Q: The target is 5-formyltetrahydrofolate cyclo-ligase from Thermoplasmata, and the design is an 85-residue minibinder.

Target sequence: MISSGLSKEKLRSELRSMRNRLSTYEVLKRSNDIITTLTSLPSFLNAQVVACYLSFGSEVYTHGLVKAYCGTKDILIPVVDREHRSLQLSHVRDWQELSTGAYGILEPKDAFLRIRDVEEAEMVIVPGIAFDEYGNRIGYGGGYYDSLLARADSLKVALAYDFQVLEHRIPDEPHDVRMDMILTDKRVIRTHE

Starting design: KEYTEEEAIDINGQAYNLQVILAAALIEEMTEEEEEEVRNSLKKLYDYGFDMEKIKENIELIAILSGGFSDEEVEKIFELLDKFR

Structure prediction before any mutation:
Amino acid sequence: MISSGLSKEKLRSELRSMRNRLSTYEVLKRSNDIITTLTSLPSFLNAQVVACYLSFGSEVYTHGLVKAYCGTKDILIPVVDREHRSLQLSHVRDWQELSTGAYGILEPKDAFLRIRDVEEAEMVIVPGIAFDEYGNRIGYGGGYYDSLLARADSLKVALAYDFQVLEHRIPDEPHDVRMDMILTDKRVIRTHE
Amino acid sequence: KEYTEEEAIDINGQAYNLQVILAAALIEEMTEEEEEEVRNSLKKLYDYGFDMEKIKENIELIAILSGGFSDEEVEKIFELLDKFR
Repeated sequence: MISSGLSKEKLRSELRSMRNRLSTYEVLKRSNDIITTLTSLPSFLNAQVVACYLSFGSEVYTHGLVKAYCGTKDILIPVVDREHRSLQLSHVRDWQELSTGAYGILEPKDAFLRIRDVEEAEMVIVPGIAFDEYGNRIGYGGGYYDSLLARADSLKVALAYDFQVLEHRIPDEPHDVRMDMILTDKRVIRTHE
Repeated sequence: KEYTEEEAIDINGQAYNLQVILAAALIEEMTEEEEEEVRNSLKKLYDYGFDMEKIKENIELIAILSGGFSDEEVEKIFELLDKFR
């Protein structure tokens, strides 16, 4: 019996294509709705240490969130350790510490790298290609986020456009980490019910 | 080099346009219009100081952090880019 439909690779390709068809206007408009929902959550308001990705391209846009809160919360952003094929987190204290958007992925300037452990985060804000209503996620490949998230005990909140949330269950694997919440431009999904 | 906010937005836009076209090219051959868009985006990135090696390095970072490309897809994208050297 074939599992619940397309393979993870086919789903990844299809959803990437759908997301990439969004205009810049649509990305920013839908992202504003998602971020407004996020910043109204008690769990976000009360969190002092928040890990959050820096969006690229058609991802749900996060730059405004990080810029707004890095002065009052400890915002941790991912940085790649290519030598060890892993993600680290760096504490950003001021938006000016980041490269000013060169080539799509913002990174701390060398002088402002402040490595922190994911275990310190009270909330981890997570990107992905596809999700289901149970909190399963298809990521970007390579397992970098999965390895980071496996060490996190805190609330894992996905940001996604509603079309990225599939009606059928995504096949999961033994070490996959589930999201606790998924925020879309249409709804809030709480997955542990 | 540090870029102004306006320059960073333009760089991000050129990088995104490049990624979209190259991702589509993994499935279907580029049209002549798409090839010209790739050339234009590369020219803009070169004007900002990115050479082909730097562009490829950043594509790998995007693949890891946000882009949704496997290692095999990244290699194919690099082969496509080499046609525009």

How does the design sit on the target?

A: It has no reliably predicted position. Every structure here is computed, and every verdict on binding comes from a predicted interface score, not a measurement.

Q: Round 1 changes binder alanine 15 to arginine and glycine 68 to isoleucine. What happens?

A: Ala15 is in helix 1 and Gly68 in a loop, neither with dependable contacts. The pair is inferior by the score. The placement stays uncertain, so contacts offer no explanation, and the starting design remains the current lead.

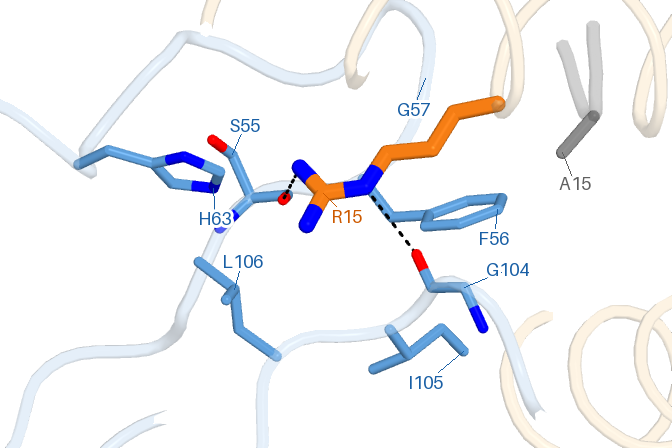
Binder alanine 15 to arginine near target Phe56, His63 and Ile105, with the old side chain gray, the new one orange and target residues blue. These views use one predicted model apiece and draw its polar contacts as dashes; some don't hold up in repeat predictions, and the text doesn't count them.

Q: What about alanine 8 to serine?

A: Binder Ala8, in helix 1, also has no assignable partner. By the score, serine is inferior. This design does not settle on the target either, leaving the cause unknown.

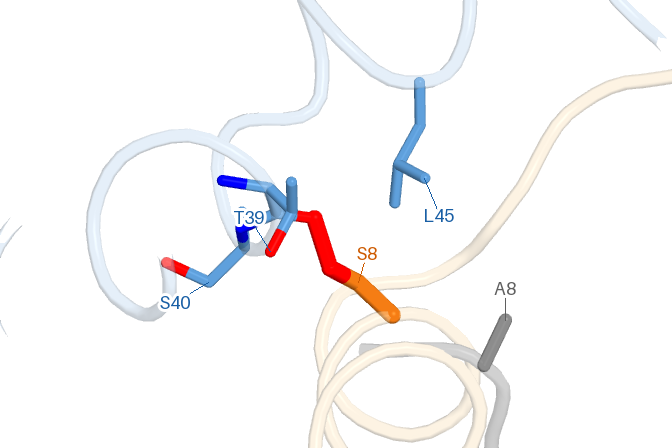
Binder alanine 8 to serine near target Thr39, Ser40 and Leu45, with the old binder overlaid on the new pose.

Q: And leucine 61 to lysine with glycine 68 to aspartate?

A: Neither binder Leu61, in helix 3, nor Gly68 has a defined contact. The result is far superior by the score and becomes the current lead.

The binder now takes a definite position. Its Lys61 lies against target Val80 and Ile105 and forms a salt bridge with Glu107. Its Asp68 forms a salt bridge with target Arg19, makes a backbone hydrogen bond to Arg16 and touches Ile129, though the like-charged Glu59 is close. The charge pairs probably help anchor the binder, but neither substitution can be credited alone.

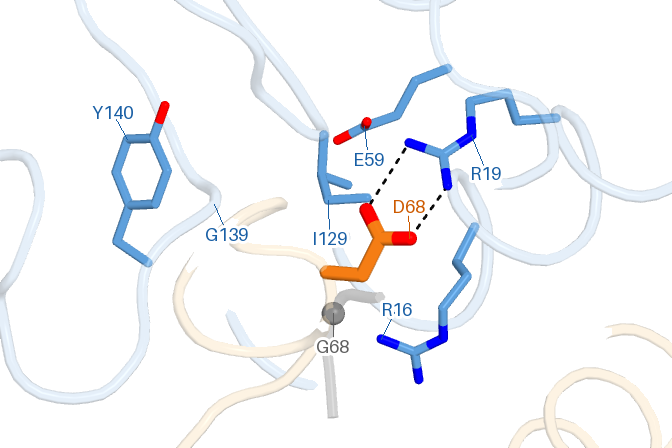
Binder glycine 68 to aspartate among target Arg16, Arg19, Glu59 and Ile129.

Q: Round 4 changes asparagine 58 to alanine. How does that fare?

A: Binder Asn58, in helix 3, rests against target Tyr103 and Ile105. Alanine is superior by the score and is carried forward.

It keeps only the Tyr103 contact, and the binder shifts. Binder Tyr3 gains a backbone hydrogen bond to target Thr100, and binder Ala8 meets target Thr100 and Gly104. Meanwhile, binder Ala15 leaves target Tyr103, and binder Tyr16 leaves target Asn20 and Gly57. The smaller side chain may allow a better overall fit.

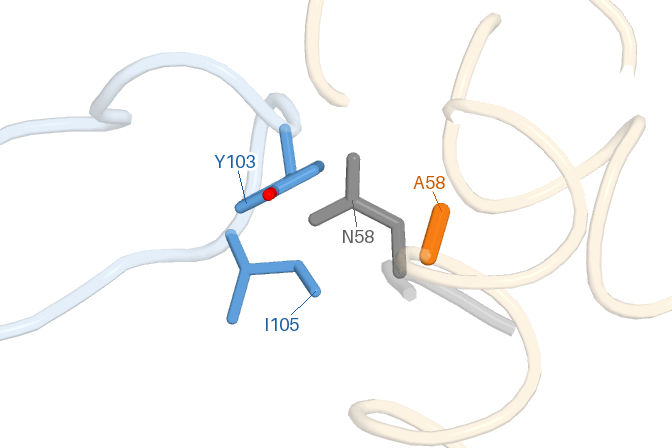
Binder asparagine 58 to alanine beside target Tyr103 and Ile105.

Q: What about glutamate 57 to glutamine with lysine 61 to aspartate?

A: In helix 3, binder Glu57 touches and hydrogen-bonds to target Tyr103, while binder Lys61 pairs with target Glu107 and covers Val80 and Ile105. This round is far inferior by the score.

Gln57 keeps the touch without the hydrogen bond. Asp61 pairs with target Arg82 and retains Ile105, but gives up Glu107 and Val80. Binder Tyr3, Asn17 and Val20 also lose contacts. Replacing a long, positive side chain with a short acid is a plausible cause, though the two substitutions are not separated.

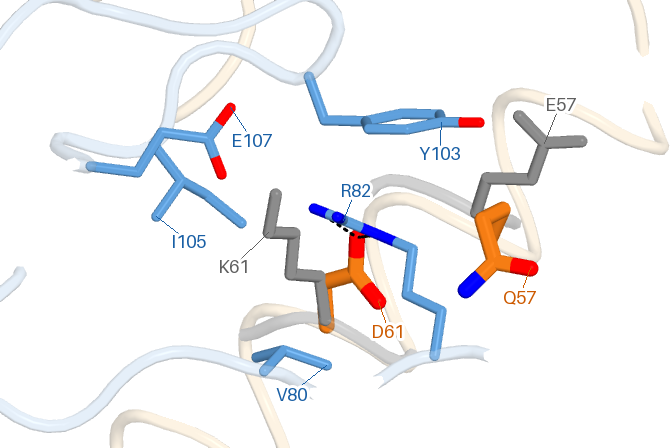
Binder lysine 61 to aspartate and glutamate 57 to glutamine, with target Arg82, Tyr103, Ile105 and Glu107.

Q: And alanine 24 to lysine?

A: Binder Ala24, in helix 1, only grazes target Ser13. The score is about level, so the current lead stays. Lysine grazes the same residue, suggesting a peripheral position, although binder Lys54 loses its hydrogen bond to target Ala102.

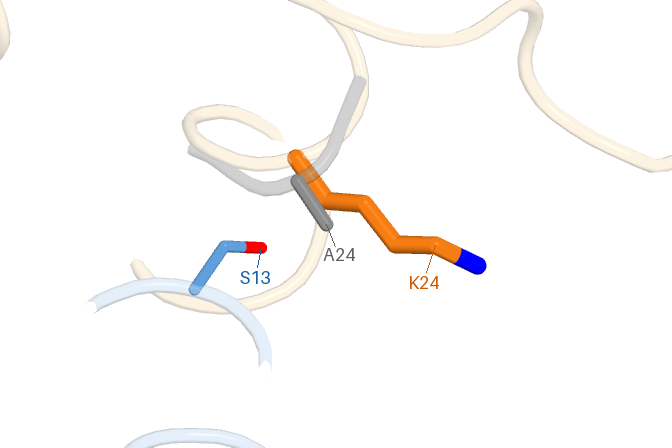
Binder alanine 24 to lysine beside target Ser13.

Q: Round 7 changes leucine 65 to tyrosine. What follows?

A: Binder Leu65, in helix 3, nestles against target Phe56, Pro78 and Val80. Tyrosine is far inferior by the score, and the binder no longer has a reliable placement. A larger ring with a polar tip probably fits this hydrophobic patch poorly.

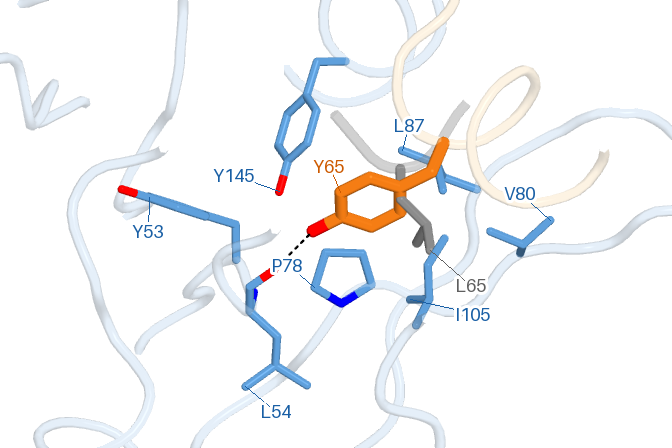
Binder leucine 65 to tyrosine among target Pro78, Val80, Leu87 and Ile105.

Q: What of phenylalanine 69 to valine with serine 70 to methionine?

A: These binder loop residues lean on target Arg16 and Tyr140, respectively. By the score, the pair is far inferior, and the pose becomes uncertain. Valine may miss the flat contact a ring offers arginine, or methionine may crowd the loop; this round cannot tell which.

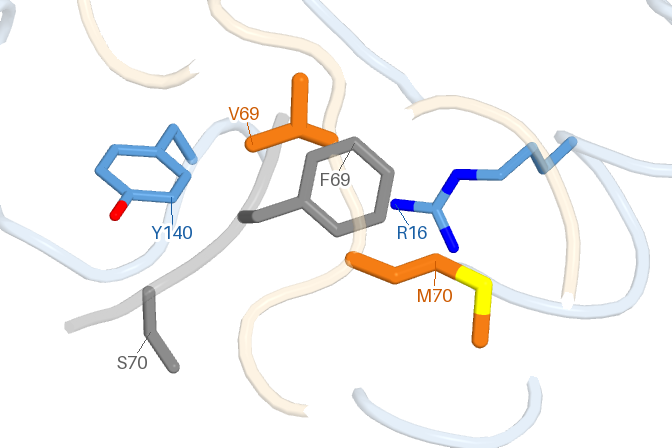
Binder phenylalanine 69 to valine and serine 70 to methionine, with target Arg16 and Tyr140.

Q: And alanine 25 to glycine?

A: Binder Ala25, in helix 1, makes no lasting contact with the target. The score hardly moves, and alanine stays. Glycine has no steady partner either, which may explain the tolerance. The bond from binder Lys54 to target Ala102 again drops out.

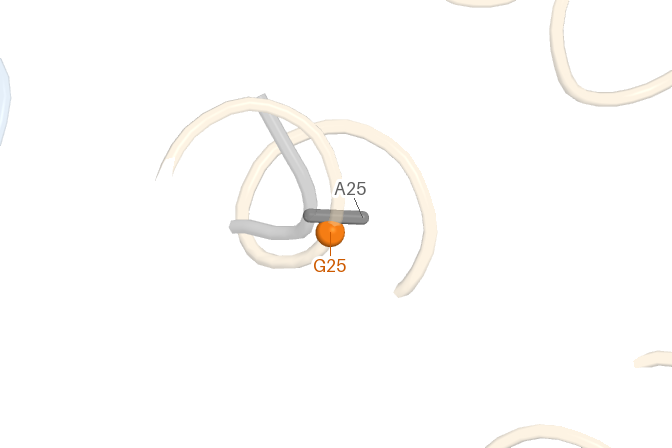
Binder alanine 25 to glycine, with no target residue near enough to draw.

Q: Round 10 combines lysine 54 to arginine with glutamate 60 to glutamine. How does it compare?

A: In helix 3, binder Lys54 lies against target Ala102 and Tyr103, hydrogen-bonding to the Ala102 backbone. Binder Glu60 forms salt bridges with target Arg82 and Arg85. The variant roughly ties with the current lead and is not kept.

Arg54 retains just the hydrogen bond, and Gln60 merely brushes target Arg85. The lost salt bridges seem dispensable, perhaps because water competes for those charges.

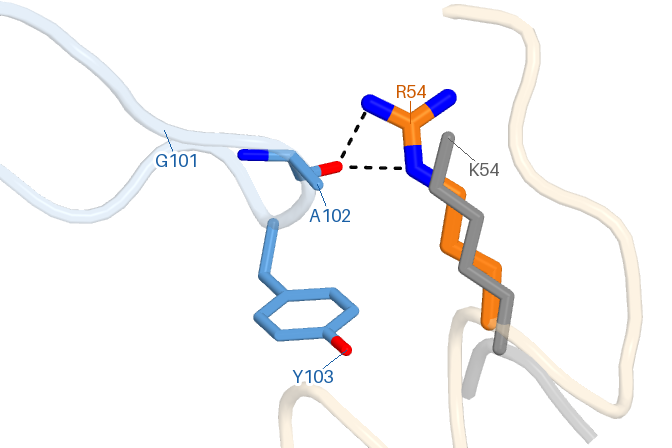
Binder lysine 54 to arginine beside target Gly101, Ala102 and Tyr103.

Q: What about alanine 58 to threonine with isoleucine 64 to phenylalanine?

A: Binder Ala58 touches target Tyr103, and binder Ile64, on the same helix, sits against target Val80, Leu87 and Tyr144. The combination is inferior by the score.

Thr58 only skims target Tyr103 and Ile105, while Phe64 loses target Leu87. Extra bulk may spoil the fit at either position.

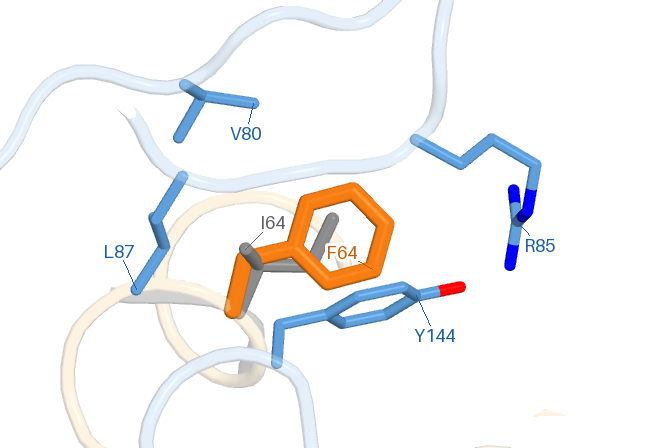
Binder isoleucine 64 to phenylalanine among target Val80, Arg85, Leu87 and Tyr144.

Q: And tyrosine 16 to leucine?

A: Binder Tyr16, in helix 1, hydrogen-bonds to target Arg19. Leucine proves far inferior by the score.

It finds no steady partner, and binder Tyr3, Asn17 and Val20 lose contacts with target Thr100, Asn20 and Ser17, respectively. Tyrosine's reach and hydroxyl group probably help hold helix 1 in place.

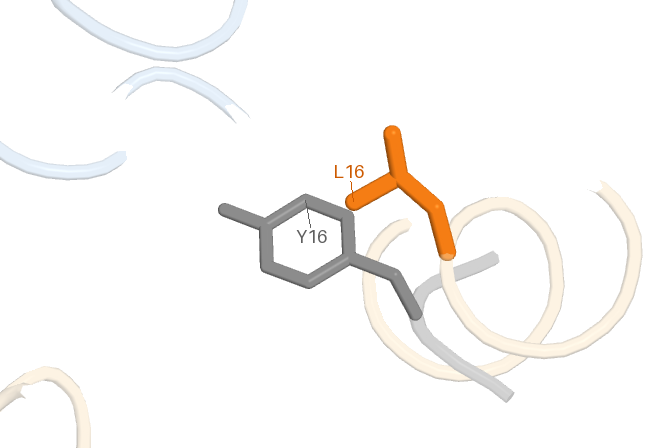
Binder tyrosine 16 to leucine, with the old binder overlaid on the new pose and no target residue near enough to draw.

Q: Round 13 changes asparagine 12 to threonine. What happens?

A: Binder Asn12, in helix 1, touches target Phe56 and hydrogen-bonds to the Gly104 backbone. By the score, threonine is superior, and it joins the current lead.

Thr12 makes only glancing contact with target Phe56, Gly57, Tyr103, Gly104 and Ile105. With a hydrogen bond gone, the contacts do not explain the gain.

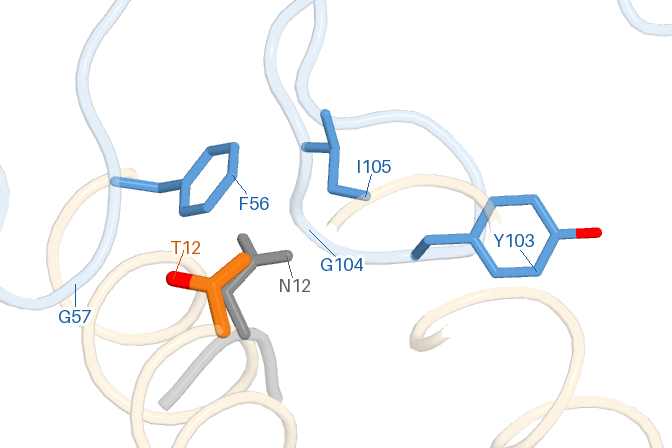
Binder asparagine 12 to threonine near target Phe56, Tyr103, Gly104 and Ile105.

Q: What about glutamate 57 to lysine?

A: Binder Glu57 still touches and hydrogen-bonds to target Tyr103. The score is essentially unchanged, so glutamate stays. Lysine keeps the packing without the bond, suggesting that the bond matters little and that position 61 is the likelier source of the loss in round 5.

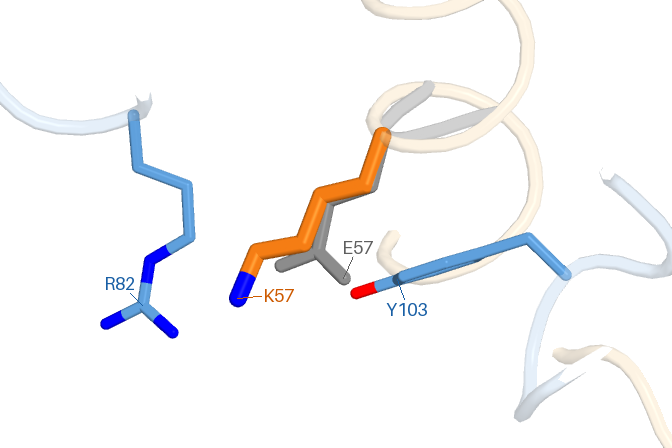
Binder glutamate 57 to lysine near target Arg82 and Tyr103.

Q: And leucine 65 to serine?

A: Binder Leu65 covers target Phe56, Pro78 and Val80. Serine is far inferior by the score and leaves no dependable pose. It is probably too small and polar. Together with the tyrosine result, this suggests that the patch needs both suitable size and nonpolar character.

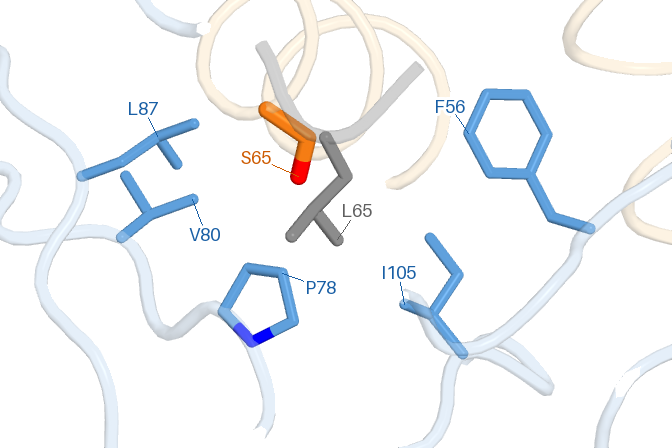
Binder leucine 65 to serine among target Phe56, Pro78 and Val80.

Q: How does serine 66 to threonine fare?

A: Binder Ser66, in helix 3, rests on target Phe56. The two designs are comparable by the score, and serine stays. Threonine makes the same contact, so its extra methyl group apparently adds little.

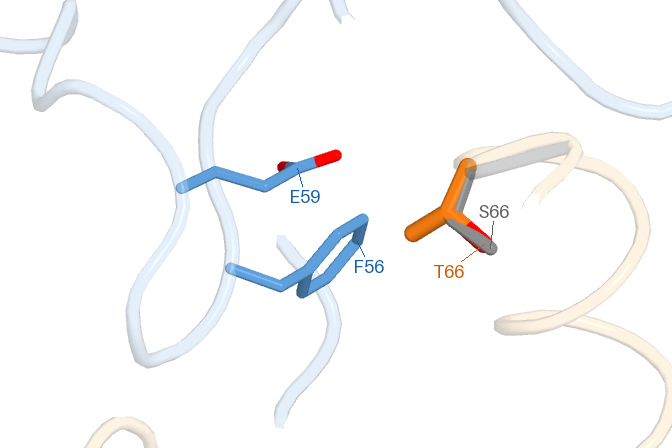
Binder serine 66 to threonine beside target Phe56 and Glu59.

Q: Which design is best overall?

A: The one carrying leucine 61 to lysine, glycine 68 to aspartate, asparagine 58 to alanine and asparagine 12 to threonine. It is far superior to the start by the score, with a confidently predicted interface.

Final design: KEYTEEEAIDITGQAYNLQVILAAALIEEMTEEEEEEVRNSLKKLYDYGFDMEKIKEAIEKIAILSGDFSDEEVEKIFELLDKFR

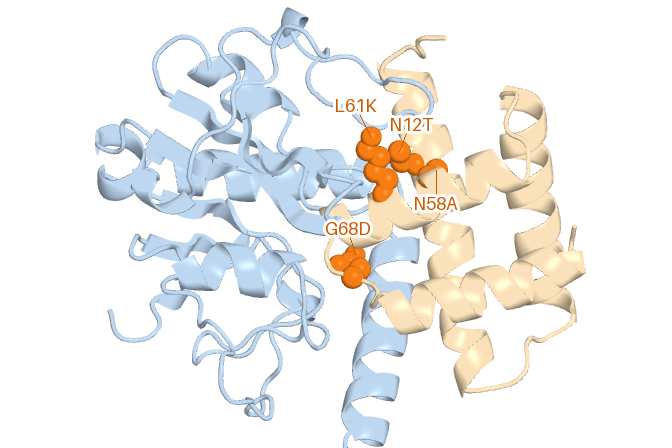
The whole final complex, with the target pale blue, the binder pale orange and the substituted side chains as orange spheres.

Q: What does this target want from a binder?

A: The predictions favor a helix that lays aliphatic side chains, here binder Ile62, Ile64 and Leu65, across target Phe56, Pro78, Val80, Leu87 and Ile105. Around that core they favor complementary charges, introduced together here: binder Lys61 for target Glu107 and binder Asp68 for target Arg19. They also prefer a hydrogen-bonding tyrosine at binder position 16, a small alanine at 58 and, for unclear reasons, threonine at 12.

They disfavor tyrosine or serine at binder position 65 and leucine at 16. Paired substitutions warn less directly against an acid at 61, more bulk at 58 and 64, and replacing Phe69 and Ser70. Binder positions 24, 25, 54, 57, 60 and 66 can tolerate change, but show no predicted gain.